# Substitutions in a nanobody against an Alistipes DUF1573 protein

The target is a DUF1573 domain-containing protein from Alistipes.

Target sequence: MAAKTTRMIRTILLIAASCLAWLGAGAQQYEGAHLKFESSFHNFGSVPRWGGDLVWEFEYTNDGSAPLVIVRAQTTCSCLKVSHSKRPLAPGETAVIRVVYEPHKNEPGTFSKVIQIYSNSVSGRELITVCGNSLDTE

Starting nanobody, numbered sequentially like the target: QVQLVESGGGLVQAGDSLRLSCAASGRAYNAYETGWFRQAPGKERERVASIRASNGKTDYADSVKGRFTISRDNAKRTLYLQMNTLKPEDTAVYYCAAFSFDDDDYWGQGTQVTVSS

Predicted structure:
């Protein structure tokens, strides 16, 4: 659980003397925009191939110091539709990238689909992944 | 096409409560996140509270935590802000906003809230 590490710089400084060996510096602020996903992975589980589209929203935060712009989301499969905001996200703010997977456009069975997220983040290209098992049912 | 209309503002005394409403139509109702912002004279607009459409996750500015509650009524297509224990520092124009994946964010015209001491 990493719940308190990203935005409590003041709290971390108060505790740092007692915990330096296992964490080092607390939360840090990047110079420039920085794209931080809450989770970069989602498993839909077993789903019917003909049961309709699967939707997941990947939450991200700009934990950098400059506005973050998502330039594009790149996929290699027409089975994926990806939506993202085109406007700058201010430091400290949160948004989502919506992924729609269309199981009927692909063969049944296990799937793992990687989406490349291009932005002005100082960490460069990021990857998000959806997976699951498409059952040849309705 | 998209419209957001705020209501419920007014003049109240410190310690009072107010409930703001924001009626939404069109695609603004289906935005991935909606929220309340405020702007006091001479200051930059700041986020007060927001709510995620998909999972209901809320977020609040530190200055209003414990006093304000955001909620959404999907049947009435209305966003609410319950403001309790109002302080003079809460005096501002309050705006309803909706954030979508298209090229525009959507904003209402604002409703004035004035809290006298």

All structures and binding effects here are computed, not measured.

## Ser54Val

Q: Will Ser54Val in CDR2 let the binder engage the target more strongly?

A: Yes, more strongly, by prediction. Serine hydrogen-bonds to target Glu57, whereas valine packs against it, suggesting that nonpolar contact serves better here. This design becomes the template, the best so far and the basis for further substitutions.

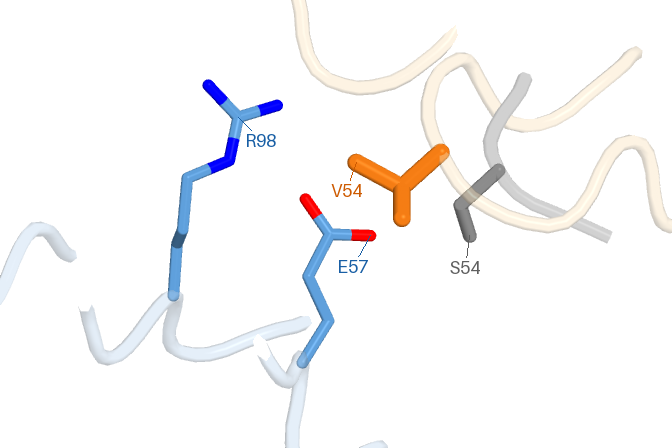
Ser54Val with target Glu57 and Arg98; the old side chain is gray, the new orange and target residues blue. Dashes in these pictures mark polar contacts in a single prediction; some don't hold up in repeat predictions, and the text doesn't count them.

## Tyr29Phe

Q: Relative to the template, would Tyr29Phe in CDR1 be expected to raise or lower binding?

A: Lower it sharply, and no reliable pose emerges. Tyr29 has no consistent target contact, so the interface does not explain why removing its hydroxyl costs so much.

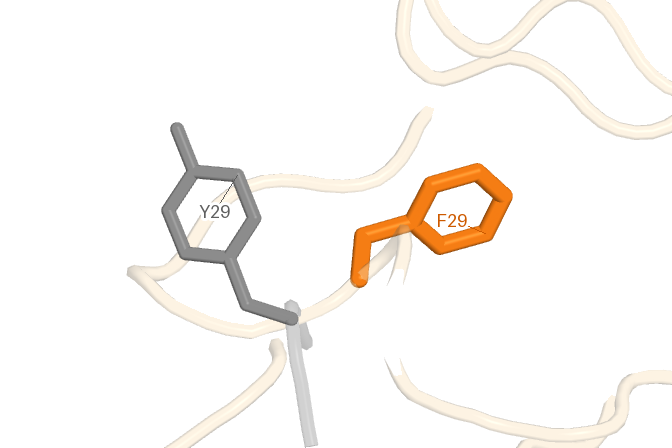
Tyr29Phe, overlaid on the template's pose.

## Asp105Ser

Q: What does Asp105Ser in CDR3 do to binding?

A: It weakens predicted binding. Aspartate packs and forms a salt bridge with target Arg87; short, neutral serine does neither. New contacts from binder Tyr32 and Asp103 apparently cannot replace the charge pair.

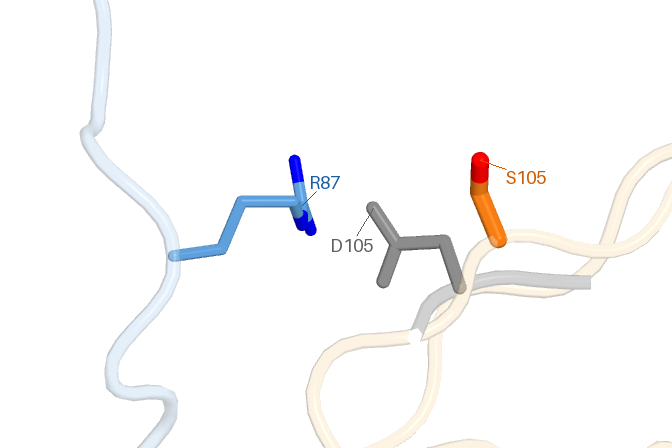
Asp105Ser with target Arg87.

## Val54Asn

Q: Is Val54Asn likely to make the binder stickier?

A: No, likely less sticky. Asparagine keeps the packing on target Glu57 and adds a hydrogen bond. As with serine, that bond may not repay the cost of pulling polar groups out of water.

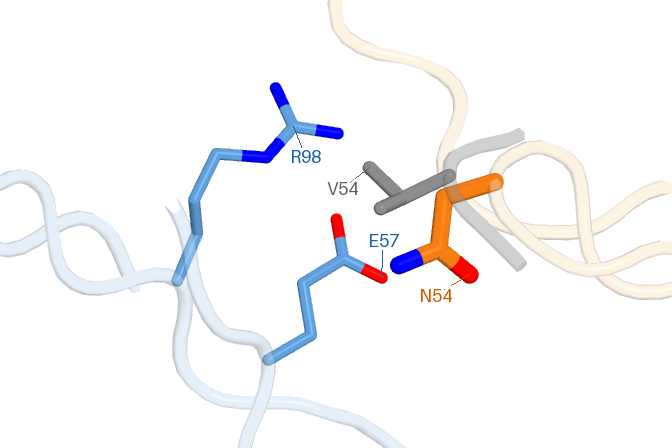
Val54Asn with target Glu57 and Arg98.

## Arg52Glu

Q: Will Arg52Glu in CDR2 tighten the binder's hold?

A: No, the predicted hold is far weaker, with no dependable pose. Arginine pairs with target Glu59 and rests against Val96. Reversing its charge probably turns attraction into repulsion.

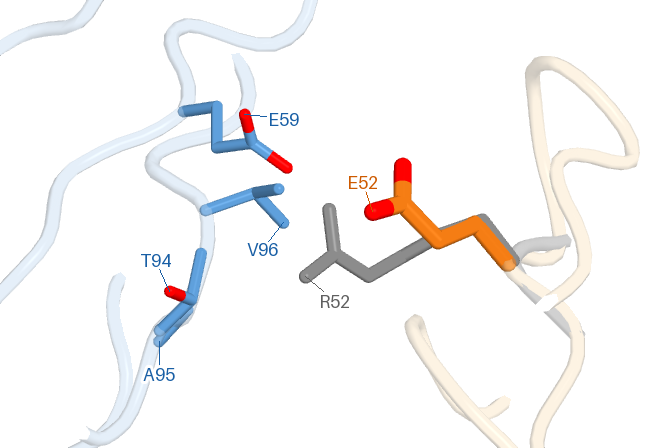
Arg52Glu on the template's pose, with target Glu59, Thr94, Ala95 and Val96.

## Tyr32His

Q: Would Tyr32His in CDR1 be expected to raise or lower binding?

A: Lower it greatly, most likely. Tyrosine covers target Ala95 and Val96, while histidine reaches only Val96. The smaller, more polar ring seems a poor match for this hydrophobic patch.

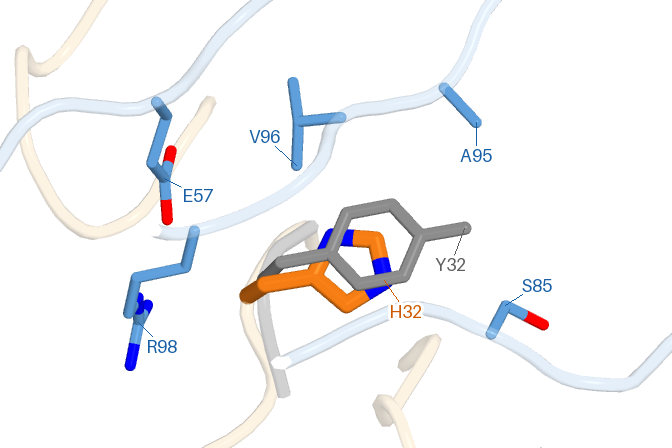
Tyr32His with target residues including Ala95 and Val96.

## Ala31His

Q: What does Ala31His in CDR1 do to binding?

A: It greatly weakens modelled binding. Alanine only grazes target Arg98; histidine meets target Asp53, Val55 and Val100 in a shifted pose. Despite some new contacts, binder Tyr32 leaves target Ala95 and Val96, and binder Phe101 leaves target Arg98. The ring may not fit the original arrangement.

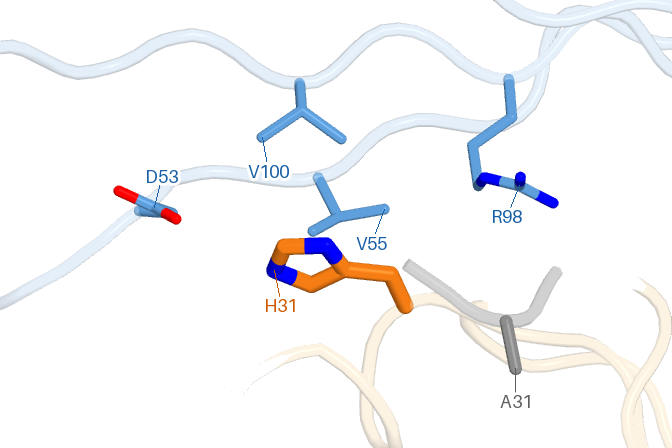
Ala31His with target Asp53, Val55, Arg98 and Val100, the old binder overlaid on the new pose.

## Ala31Ile + Val54Phe + Lys57Arg

Q: Is Ala31Ile + Val54Phe + Lys57Arg, spanning CDR1 and CDR2, likely to make the binder stickier?

A: Yes, likely stickier. Ile31 gains a backbone hydrogen bond to target Arg98. Phe54 extends valine's packing from target Glu57 to Val55 and Trp56. Arginine's broad charged group pairs with target Glu38 and Glu59, where lysine reached only Glu59. Binder Arg52 and Asp103 also gain hydrogen bonds, though Tyr32 and Asp105 lose some packing. The credit cannot be divided, and all three substitutions enter the template.

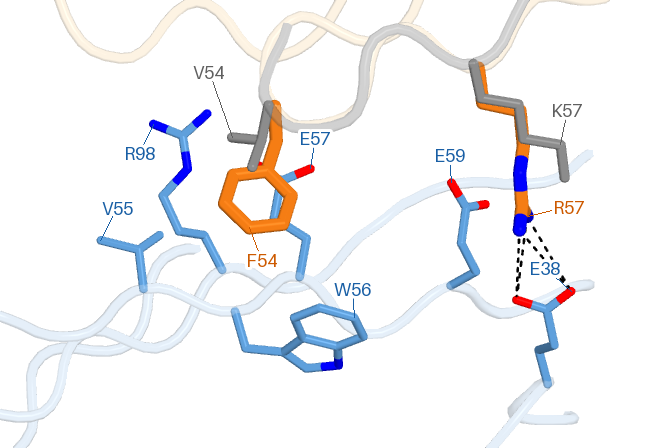
Val54Phe and Lys57Arg with target Glu38, Val55, Trp56, Glu57 and Glu59.

## Asn30Asp

Q: Will Asn30Asp in CDR1 let the binder engage more strongly?

A: No, about as strongly, by prediction. Both residues merely brush target Arg98, so the added charge finds no firm partner. Elsewhere, binder Arg47 pairs with target Glu93 and binder Asp105 packs against target Arg87, without evident benefit. The template keeps Asn30.

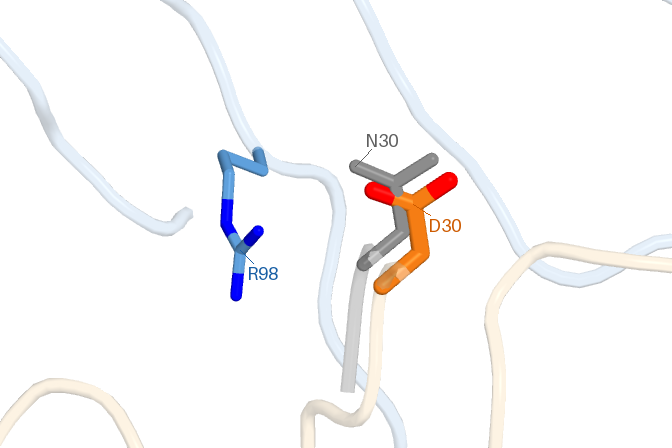
Asn30Asp with target Arg98.

## Tyr32Val + Arg52Asn + Phe101Met

Q: Would Tyr32Val + Arg52Asn + Phe101Met, one in each CDR, be expected to raise or lower binding?

A: Lower it steeply, leaving no trustworthy pose. All three original side chains touch target Val96, and Phe101 also lies against target Ser83, His84 and Arg98. Two rings vanish, along with the charge that pairs with target Glu59; any of these losses could matter.

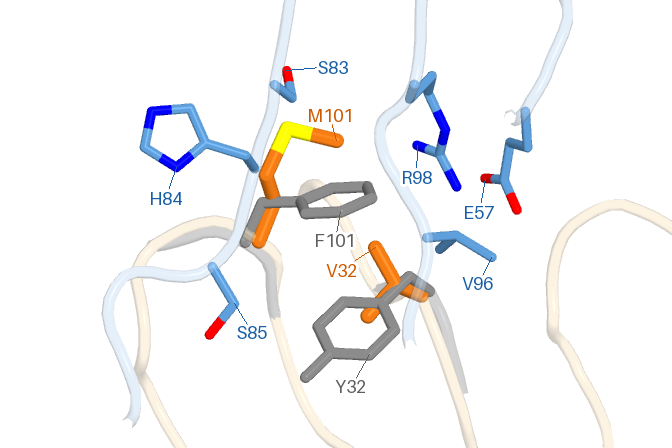
Tyr32Val and Phe101Met on the template's pose, with target Ser83, His84, Ser85, Val96 and Arg98.

## Asn30Tyr + Phe101Met + Asp105Val

Q: What does Asn30Tyr + Phe101Met + Asp105Val, in CDR1 and CDR3, do to binding?

A: It severely weakens predicted binding, and the pose becomes uncertain. Tyrosine adds bulk at a marginal contact, flexible methionine replaces a flat packing ring, and valine cannot form a salt bridge with target Arg87. Their separate effects are unknown.

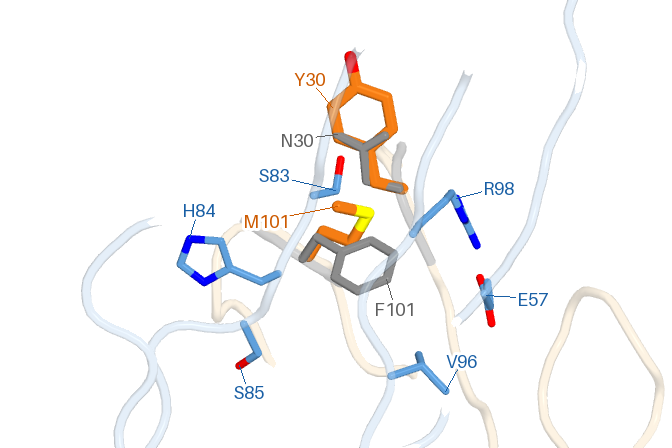
Asn30Tyr and Phe101Met on the template's pose, with target Ser83, His84, Val96 and Arg98.

## Ala28Ser + Phe54Thr + Arg57Lys

Q: Is Ala28Ser + Phe54Thr + Arg57Lys, in CDR1 and CDR2, likely to make the binder stickier?

A: No, likely much less sticky. Position 28 has no steady contact either way. Threonine hydrogen-bonds to target Glu57 but gives up Val55 and Trp56, while lysine keeps target Glu59 but loses Glu38. Binder Arg52 and Asp103 also shed hydrogen bonds. These losses plausibly outweigh the few new contacts.

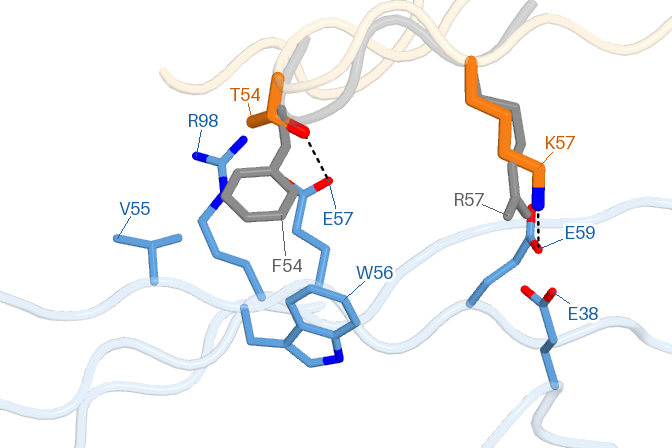
Phe54Thr and Arg57Lys with target Glu38, Val55, Trp56, Glu57 and Glu59.

## Ala28Thr

Q: Will Ala28Thr in CDR1 let the binder engage more strongly?

A: Yes, more strongly, by prediction. Neither residue makes lasting target contact, but neighboring Tyr29 gains a backbone hydrogen bond to target Arg98, and binder Asp103 replaces Tyr32 in packing against target Ser85. Branched threonine may act indirectly by shaping the loop. Thr28 joins the template.

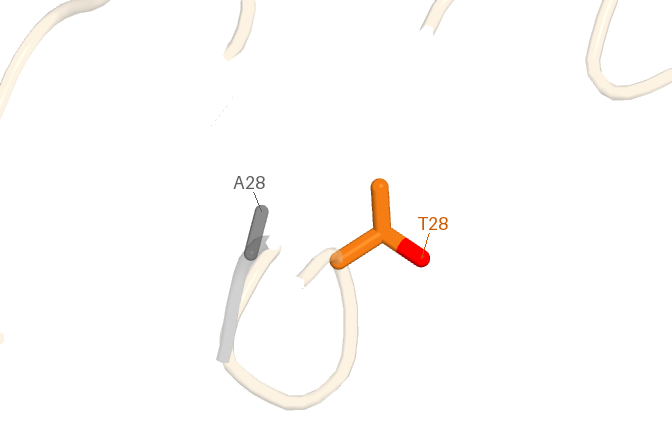
Ala28Thr, with the old binder overlaid on the new pose.

## Tyr29Leu + Phe101Asn + Asp103Glu

Q: Would Tyr29Leu + Phe101Asn + Asp103Glu, in CDR1 and CDR3, be expected to raise or lower binding?

A: Lower it substantially, with no credible pose. Leucine replaces the tyrosine whose backbone meets target Arg98, and polar asparagine replaces the ring against target Val96. Longer glutamate may upset Asp103's hydrogen bonds to target Ser85, Lys86 and Arg87. No single cause is isolated.

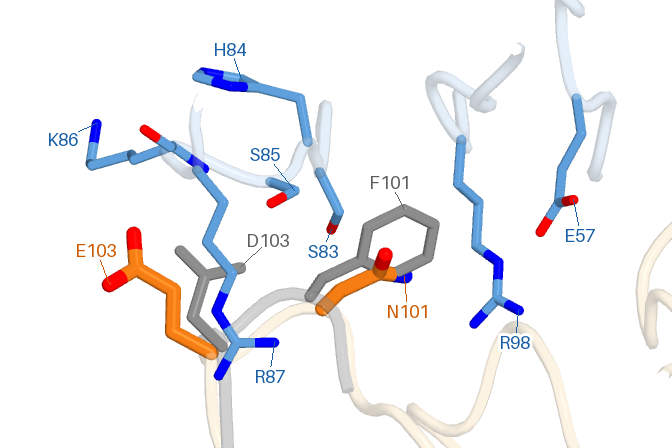
Phe101Asn and Asp103Glu on the template's pose, with target Ser83 through Arg87 and Arg98.

## Asp103Asn

Q: What does Asp103Asn in CDR3 do to binding?

A: It weakens predicted binding. Asparagine still bonds to the backbone of target Lys86 but loses Ser85 and Arg87, and binder Ile31 releases target Arg98. The similar shapes suggest that this basic target loop prefers aspartate's charge and two accepting oxygens.

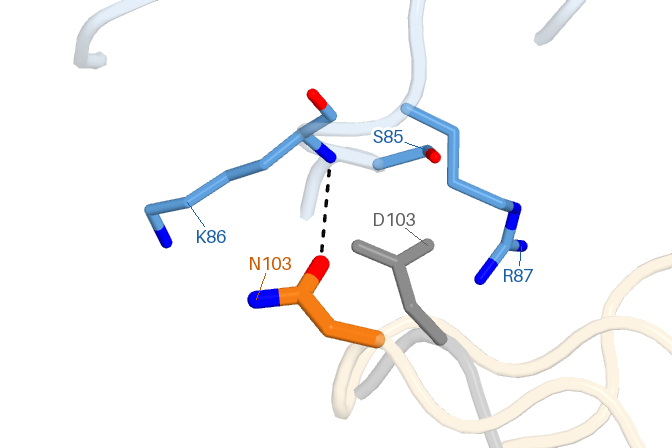
Asp103Asn with target Ser85, Lys86 and Arg87.

## Phe54Asn + Arg57His + Asp105Trp

Q: Is Phe54Asn + Arg57His + Asp105Trp, in CDR2 and CDR3, likely to make the binder stickier?

A: No, likely far less sticky, and the pose is unresolved. The design removes the ring against target Val55 and Trp56, puts largely neutral histidine opposite target Glu38 and Glu59, and takes away the charge paired with target Arg87. Each could contribute.

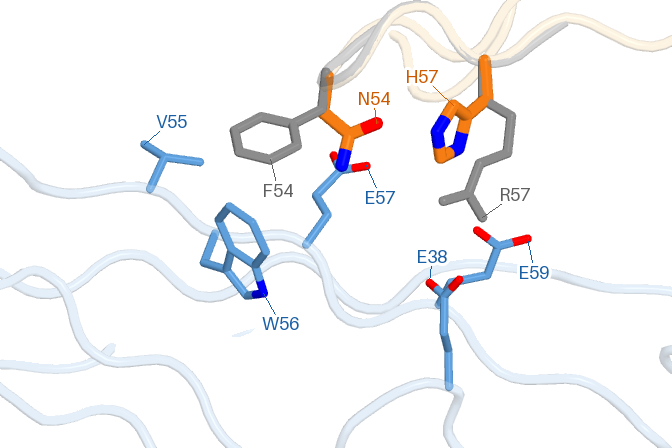
Phe54Asn and Arg57His on the template's pose, with target Glu38, Val55, Trp56, Glu57 and Glu59.

## What the target wants

The best design carries Ala28Thr + Ala31Ile + Ser54Phe + Lys57Arg. It has a confidently modelled interface and is predicted to bind far better than the start.

Final sequence: QVQLVESGGGLVQAGDSLRLSCAASGRTYNIYETGWFRQAPGKERERVASIRAFNGRTDYADSVKGRFTISRDNAKRTLYLQMNTLKPEDTAVYYCAAFSFDDDDYWGQGTQVTVSS

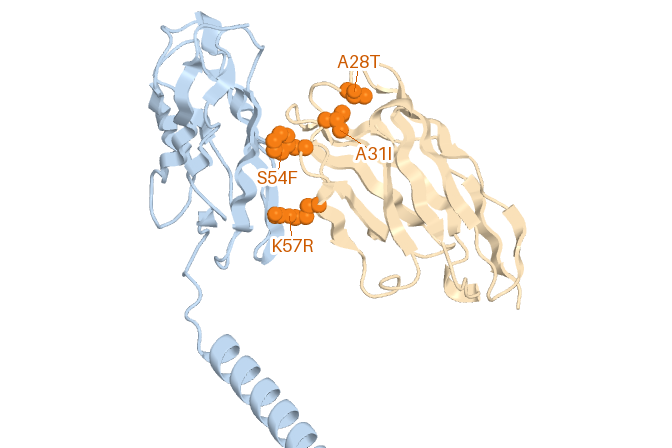
The final complex, target pale blue and binder pale orange, with substituted side chains as orange spheres.

The predictions favor aromatic packing flanked by complementary charges. Binder Tyr32 and Phe101 cover target Val96, although Phe101 was never changed alone. Binder position 54 prefers a nonpolar side chain along target Val55 to Glu57. Arginines at binder 52 and 57 meet the target's acidic Glu59 and Glu38, while aspartates at binder 103 and 105 suit the loop from target Ser85 to Arg87. In CDR1, the predictions favor Thr28 and Tyr29 and accommodate Ile31, with the backbones of 29 and 31 bonding to target Arg98.

They disfavor reversing or neutralizing the paired charges, polar residues at binder 54, histidine at 31 or 32, and removing the hydroxyl of Tyr29.